# Mutating an antibody Fv against a thioredoxin-like protein

The target is a thioredoxin-like fold domain-containing protein from a Dehalococcoidia bacterium.

Target sequence: MAQRELYLYVVDGCETCQRARARLESCKTIAARGTLVVRSLSEPSTKRPAALVGVPSVMLEGEIIAMGTPDCCAVGALLAAMDRE

Starting Fv, with heavy (HC) and light (LC) chains each numbered sequentially: VH: DVQLQESGPSLVKPSQTLSLTCSVTGDSVTYFDSSWIRKFPGNRLEYMGYVMDDGYTYYNPSLKSRISITRDTSKNQYYLDLNSVTTEDTATYYCANQEPDYWGQGTLVTVSA VL: DIVLTQSPATLSVTPGNSVSLSCRASQSVSYGLHWYQQKSHESPRLLIKYASILESGIPSRFRGRGRGTRFRLSINSVETEDFGMYFCQQSFSDNLTFGGGTKLEIK

Modelled complex:
């Protein structure tokens, strides 16, 4: 099973971002299917994706697949749906 | 398997608070994202809001001033309070998980003078 | 808010024929689109999650596909037990919304 990189885009001081990060970082179903990479737009070196319209946002393979505070099961099911394609 | 059961009044007068209980078996409300959905006459479904496993709530903006979703982990229950109801709040109310893929049986609440 | 528009509103079909139901989102929801069936006096039943994943216990004659803003639910060889309401629902954002439904009825 191929490992996928899941990007979580955040800004510093965003409470919703902190909540989303905590939920996704603790998620075993993501760990089984890929790697979570947190990107802060507050860091000068972080390139803003053209598709990004808000934070927090979850990106997979260049596409924003979820916004807000998705739970672990939701992200795991999204990864499974992509594997079927 | 997770099972959900709604309970509460079937008739509420306008301007009162509608209060419903969802009883959960087969999982703990501390590990179960809990939501309320309602179905109006005419088959329109509306997602009302949810409470996450850590206590965070999200409410549909159309209801935000009137709605409260809370839980009691010792009773393995969660609750809907909808304030200041009108006849437009007449609907079948379902409790469910956040997805939702587990639904209660639904309870019809009529708001009538 | 993300608006889901289902078409047609009513679909009349003879059992044994195949049908396709549409759901269009006002903005991209990626794969975050789900399909439910609701028969009279019953709770909604999840059929398809995340555009194309068949829920456990759902017959293989149901198939979902789509991504982004356009989604379809197909029922191959409709059976008498399939008549009822069908709803799409998006979970892309925290403000979950449902489509207006398609009624599948016997012709």
């Amino acid at each position: 099973m191929a490992q996928r990189e899941l990007y979580l885009y955040v800004v510093d001081g965003c409470e919703t971002c902190q909540r989303a990060r905590a939920r996704l970082e603790s998620c075993k179903t993501i760990a089984a299917r890929g790697t979570l990479v947190v990107r802060s737009l507050s860091e000068p070196s972080t390139k803003r994706p053209a598709a990004l319209v808000g934070v927090p946002s979850v990106m997979l393979e260049g596409e924003i697949i979820a916004m807000g505070t998705p739970d672990c099961c939701a992200v795991g099911a999204l990864l499974a749906a992509m594997d079927r394609e | 398997d997770v099972q959900l059961q709604e309970s509460g009044p079937s008739l509420v007068k306008p301007s009162q608070t509608l209060s419903l209980t969802c009883s959960v078996t087969g999982d703990s409300v501390t590990y179960f994202d809990s939501s309320w959905i309602r179905k109006f006459p005419g088959n329109r479904l509306e997602y009302m809001g949810y409470v996450m496993d850590d206590g965070y709530t999200y409410y549909n903006p159309s209801l935000k001033s009137r709605i409260s979703i809370t839980r009691d982990t010792s009773k393995n229950q969660y609750y809907l309070d909808l304030n200041s109801v009108t006849t437009e709040d007449t609907a079948t109310y379902y409790c469910a998980n956040q997805e939702p893929d587990y639904w209660g049986q639904g309870t019809l609440v009529t708001v009538s003078a | 808010d993300i608006v889901l528009t289902q078409s047609p509103a009513t679909l009349s079909v003879t059992p044994g024929n195949s049908v396709s139901l549409s759901c269009r989102a006002s903005q991209s929801v990626s794969y975050g689109l789900h399909w439910y069936q609701q028969k009279s006096h019953e709770s909604p039943r999840l059929l398809i999650k995340y555009a194309s994943i068949l829920e456990s216990g759902i017959p293989s004659r149901f198939r979902g596909r789509g991504r982004g803003t356009r989604f379809r639910l197909s029922i191959n060889s409709v059976e008498t037990e399939d008549f009822g309401m069908y709803f799409c629902q998006q979970s892309f954002s925290d403000n979950l919304t449902f489509g207006g439904g398609t009624k599948l009825e016997i012709k």

Every structure and every change in binding here is predicted rather than measured.

## The LC loops along the target's helix and strand

Checked in silico, LC S30F looks like a large upgrade. The serine in CDR-L1 hydrogen-bonds to the target's E63 and rests against I65. Phenylalanine gives up that bond but packs against both residues and reaches L78, spanning strand and helix. Covering this largely nonpolar patch seems worth more than the polar contact. This mutant becomes the parent.

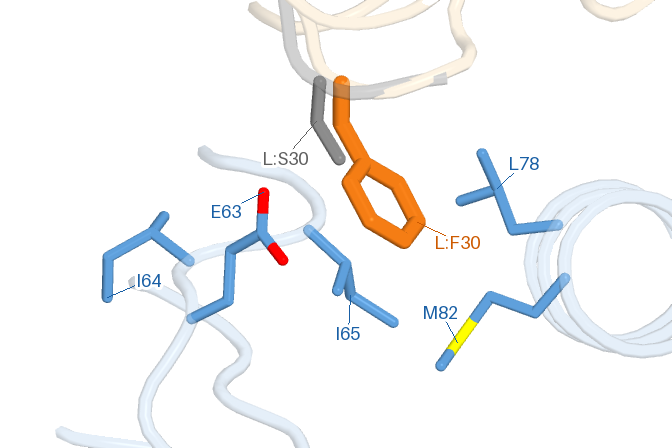
LC S30F near the target's E63, I65 and L78, with the old side chain in gray, the new one in orange and the target in blue. Only one of the repeated predictions is pictured each time, with dashes for its possible hydrogen bonds; the text counts only contacts that most of the models share.

The predicted outcome for HC D54N/LC S52M is a large loss of affinity. In the parent, HC D54 only grazes the target's R19, while LC S52 hydrogen-bonds to R84. The mutations remove a charge and a hydroxyl, and either could matter, but the mutant has no reliable placement to inspect.

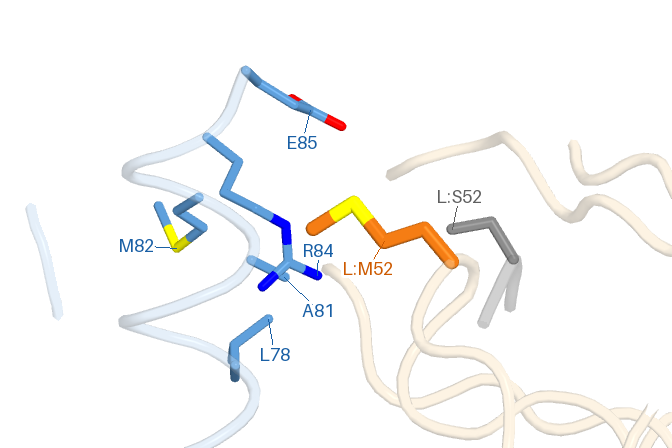
LC S52M near the target's A81, R84 and E85.

According to the structural model, HC Y31N/LC S52N greatly increases binding. HC position 31 makes no lasting contact with either side chain. LC N52 keeps the serine's hydrogen bonds to the target's R84, adds one to the backbone of A81, and packs against both. The longer amide is the likelier source of the gain, though the pair is not separated. Both mutations carry forward.

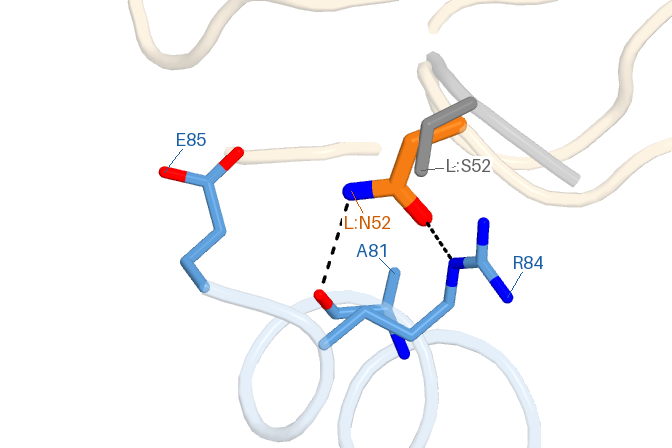
LC S52N near the target's A81, R84 and E85.

With LC Y50F, the modelled complex weakens. Both rings lie against the target's helix at A74, A77 and L78, so the contacts do not explain why losing the hydroxyl hurts. The parent keeps its tyrosine.

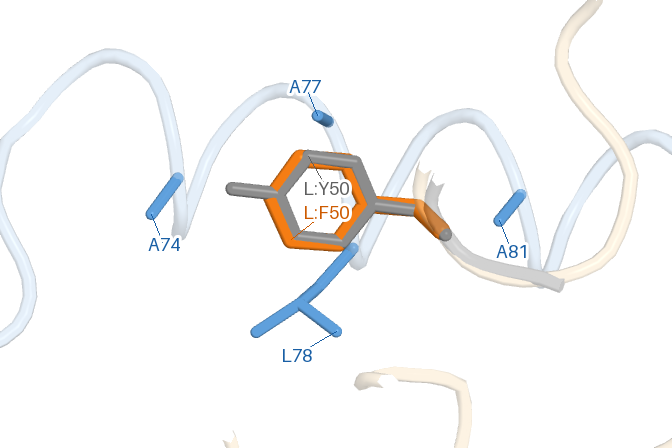
LC Y50F near the target's A74, A77 and L78.

In silico, LC F30L looks like a major downgrade. The parent's ring covers the target's E63, I65 and L78, but with leucine the Fv finds no convincing pose. Since leucine is also nonpolar, the site may need the reach and flat face of a ring as well.

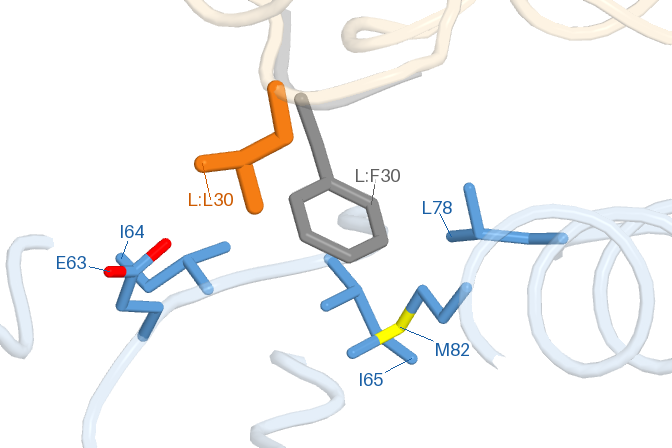
LC F30L near the target's E63, I65 and L78.

## CDR-H2 and the LC contacts

For HC M52L/LC Y50M, the prediction is a steep loss of affinity. In the parent, HC M52 touches the target's T69, and LC Y50 covers A74, A77 and L78. The mutant cannot be placed with confidence. Losing the ring is a plausible cause, given that even phenylalanine falls short there, but the HC mutation may contribute.

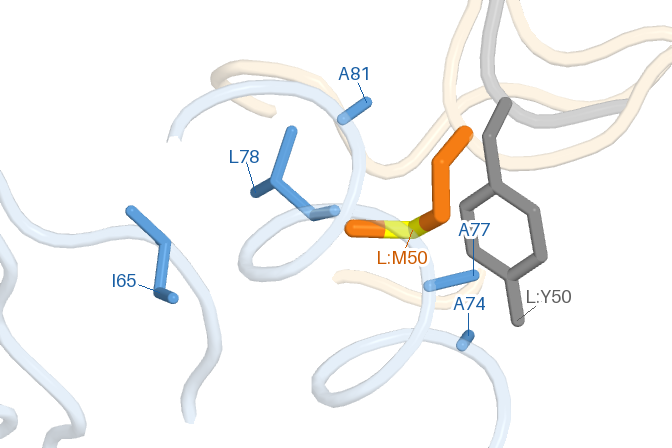
LC Y50M near the target's A74, A77 and L78.

The model has LC I53F/F92Y sharply decreasing binding. LC I53 normally sits against the target's A81, while LC F92 lies along the strand from I64 to M67 and makes a backbone hydrogen bond with M67. Both replacements are larger and might crowd these surfaces, though without a trustworthy pose that remains a guess.

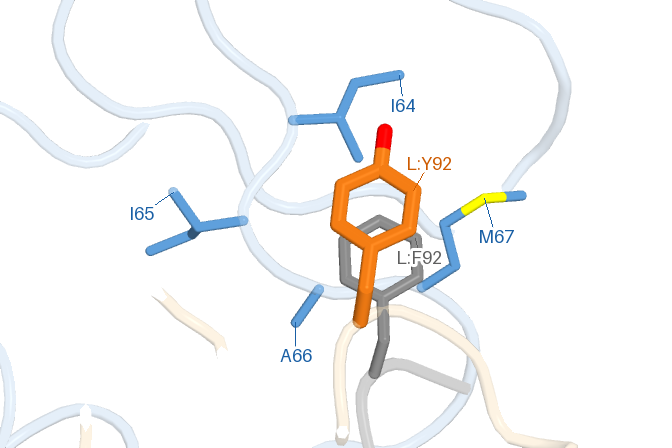
LC F92Y near the target's I64, I65, A66 and M67.

With HC M52D, the computed complex holds about as well as before. Methionine's packing on the target's T69 gives way to a salt bridge with R19. Aspartate suits an arginine neighbour, but burying a charge has a cost, and the trade seems to come out even. The parent stays.

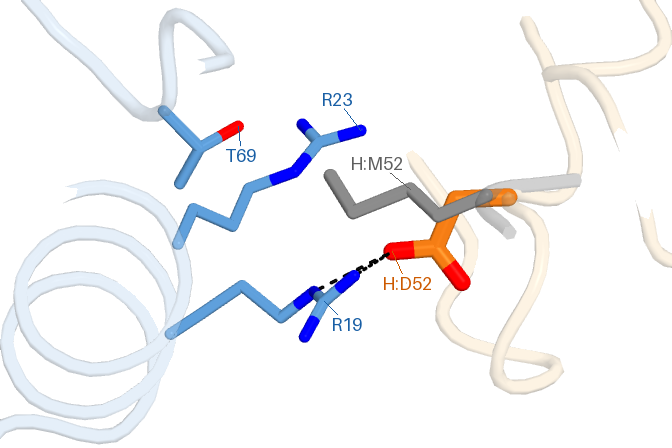
HC M52D near the target's R19, R23 and T69.

Checked computationally, HC D53W/LC N52Y looks like a severe downgrade. HC D53 only brushes the target's R23, whereas LC N52 is hydrogen-bonded to A81 and R84. Two small polar residues become bulky aromatics, and no dependable pose emerges. Disrupting the asparagine's bonds could explain this, as could a poor fit for tryptophan.

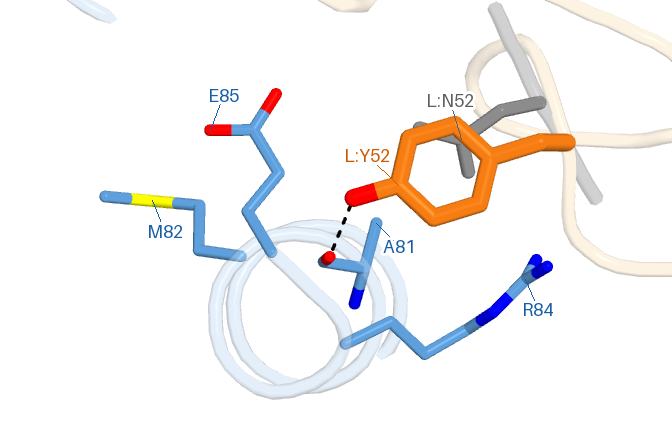
LC N52Y near the target's A81, R84 and E85.

## The target's C-terminus and the stretch around M67

The predicted result of LC Y31F/N52S is much lower affinity. LC F31 still packs against the target's A81, M82 and E85, but lacks the tyrosine's hydrogen bond to E85. LC S52 hardly reaches R84, losing the asparagine's bonds to that residue and A81. This fits a preference for asparagine at 52, although polar contacts disappear at both positions.

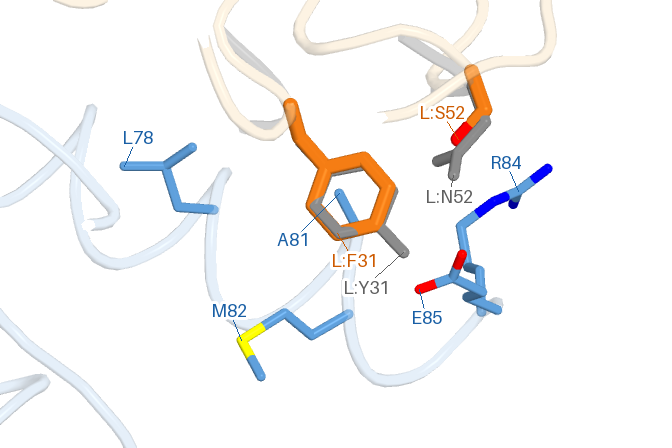
LC Y31F/N52S near the target's A81, M82, R84 and E85.

According to the model, LC N52R/D94I greatly decreases binding. LC R52 still packs on the target's A81 and R84 and hydrogen-bonds to their backbones, but it brings a positive charge beside another arginine. In CDR-L3, D94 packs on the target's G68 and hydrogen-bonds to T69, including its backbone. Isoleucine cannot make those bonds and only skims T16, G68 and T69. Either change could be costly.

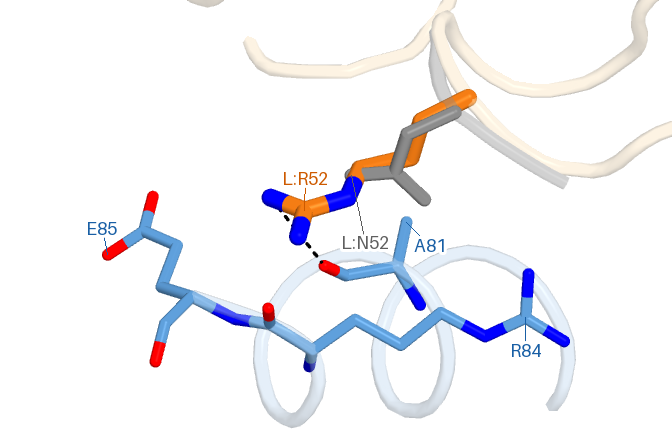
LC N52R near the target's A81, R84 and E85.

LC F92L leaves the predicted complex about as strong as before. Leucine no longer covers the target's I64, I65 and A66, but it keeps the packing and backbone hydrogen bond with M67, and neighbouring LC S93 now packs there too. The hold on M67 appears to matter more than the ring's breadth. The parent retains F92.

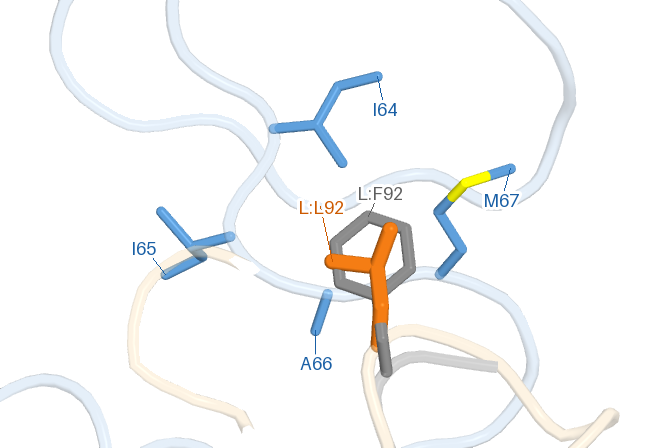
LC F92L near the target's I64, I65, A66 and M67.

In silico, HC D33P/LC Y31H looks like a large downgrade. LC H31 preserves the tyrosine's packing on the target's A81, M82 and E85, along with the hydrogen bond to E85. HC P33 drops a salt bridge to R23, while also removing a like charge near D71. HC D54 picks up R23 and LC R67 packs on E85, but HC M52 leaves T69. The visible losses point to the proline, which may also distort its loop, though it is not tested alone.

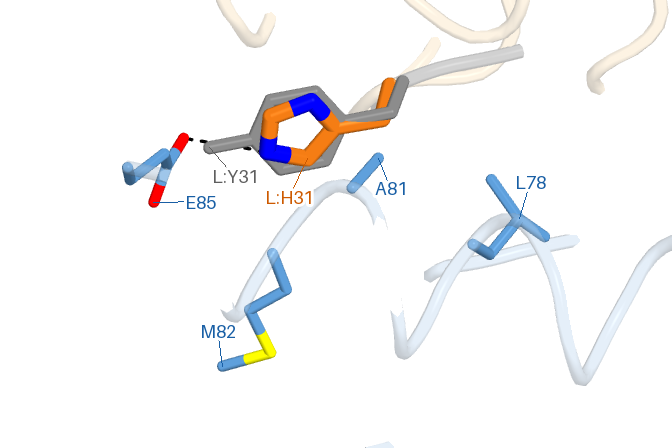
LC Y31H near the target's A81, M82 and E85.

## CDR-L1 and the surrounding loops

The prediction for LC F30S/I53T is a heavy loss of affinity. LC S30 regains its hydrogen bond to the target's E63 but loses L78. LC T53 makes only glancing contact with A81 and R84, where isoleucine packed on A81, and LC N52 loses part of its hold on R84. Undoing S30F probably explains much of this, leaving the threonine's share unclear.

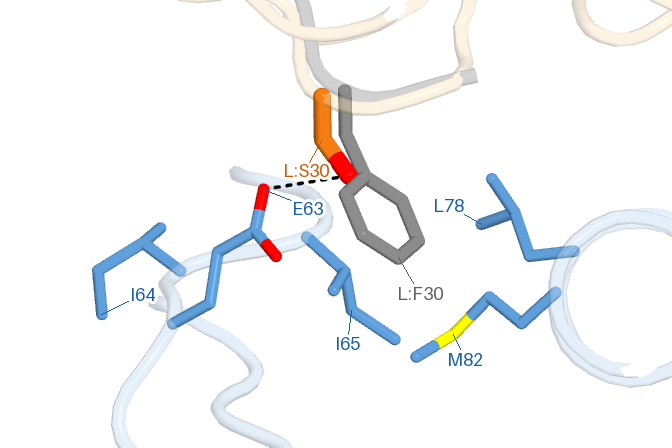
LC F30S near the target's E63, I65 and L78.

In the structural model, LC F30S/F92L strongly reduces binding. The parent's two rings both touch the target's I65, and without them the Fv has no reliable pose. Because F92L alone is about neutral, F30S is the likely cause, perhaps made worse by thinner coverage of the same strand.

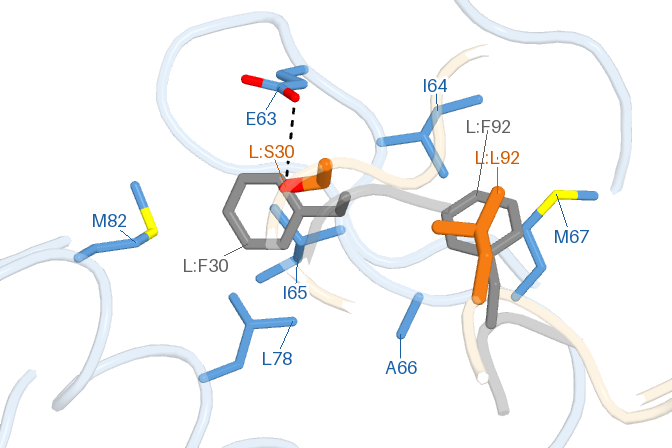
LC F30S/F92L near the target's E63, I65, M67 and L78.

Under LC F30S/N52R, the modelled complex weakens greatly. LC S30 again hydrogen-bonds to the target's E63 and touches I65 without reaching L78. LC R52 packs on A81, R84 and E85 and forms a salt bridge with E85, but loses the asparagine's hydrogen bonds. The new charge pair does not appear to cover the combined losses.

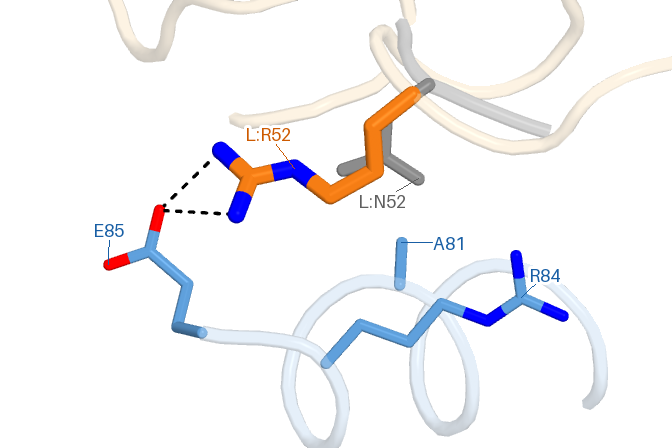
LC N52R near the target's A81, R84 and E85.

Checked in silico, LC Y31L/S93N looks like an upgrade. LC L31 packs on the target's A81, M82 and E85 as tyrosine does, without the hydrogen bond to E85, so that bond seems dispensable. LC position 93 stays at the fringe of M67 with either side chain. Nearby, LC I53 gains A80, while LC N52 stops packing on R84. The fit along the helix may shift favorably, but the contacts do not clearly explain the gain or assign it to one mutation. This is the new parent.

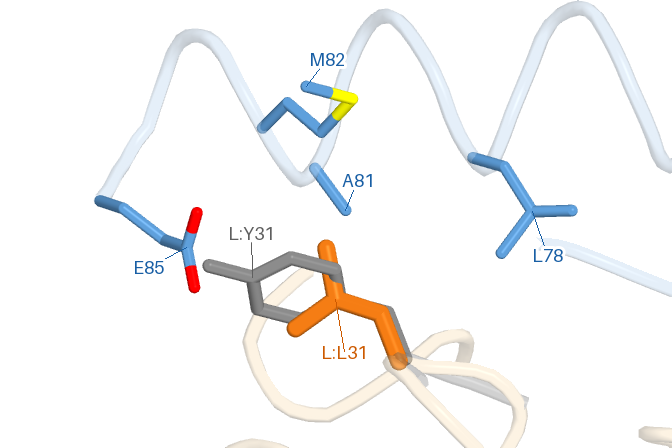
LC Y31L near the target's A81, M82 and E85.

For HC D33R/LC F92D, the predicted outcome is a large drop in affinity. HC R33 loses the salt bridge to the target's R23 and finds no stable partner, even with acidic D71 nearby. LC D92 keeps the backbone bond to M67 but none of the packing along I64 to M67, a poor setting for a charge. The HC contacts also rearrange: D54 switches from R19 to R23, M52 moves from R23 to D71, and Q98 hydrogen-bonds to D71. Both mutations plausibly contribute.

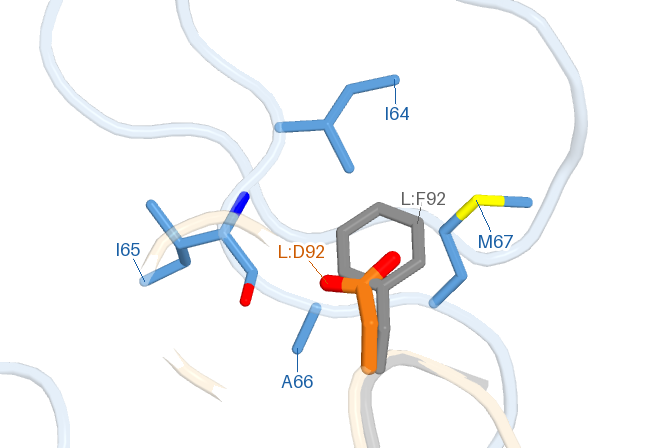
LC F92D near the target's I64, I65, A66 and M67.

## What this target wants

The best design carries HC Y31N and LC S30F/Y31L/S52N/S93N. It is predicted to bind far better than the starting Fv, with a confidently modelled interface.

Final sequence: VH: DVQLQESGPSLVKPSQTLSLTCSVTGDSVTNFDSSWIRKFPGNRLEYMGYVMDDGYTYYNPSLKSRISITRDTSKNQYYLDLNSVTTEDTATYYCANQEPDYWGQGTLVTVSA VL: DIVLTQSPATLSVTPGNSVSLSCRASQSVFLGLHWYQQKSHESPRLLIKYANILESGIPSRFRGRGRGTRFRLSINSVETEDFGMYFCQQSFNDNLTFGGGTKLEIK

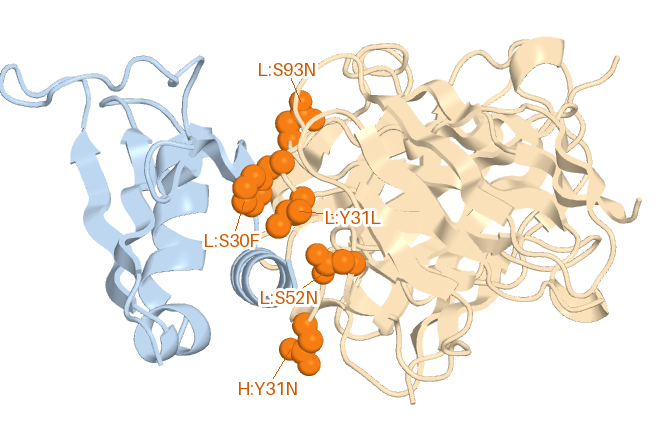
The final complex, with the target in pale blue, the Fv in pale orange and side chains that differ from the start as orange spheres.

The predictions favor a light chain that covers the nonpolar surface between the target's strand and its last helix. The clearest preference is for phenylalanine at LC 30, against E63, I65, L78 and M82, where serine and leucine both do much worse. Tyrosine is preferred to phenylalanine at LC 50, over A74, A77 and L78. The best design extends this packing with LC L31 on A81, M82 and E85, and LC I53 on A80 and A81. At LC 92, phenylalanine or leucine serves, each packing on M67 and pairing with its backbone.

Around that surface, the predictions favor compact polar side chains: LC N52 hydrogen-bonding to the target's A81 and R84, and LC D94 to T69. Complementary charges complete the final interface, with HC D33 meeting R23, HC D54 meeting R19, and LC framework residue R67 meeting E63 and E85. HC 52 accepts either methionine or aspartate.

The changes to avoid are shrinking LC 30 and removing the hydroxyl at LC 50. Long or bulky residues at LC 52, tyrosine or aspartate at LC 92, and loss of the aspartates at HC 33 or LC 94 also look risky, although that evidence comes only from double mutants.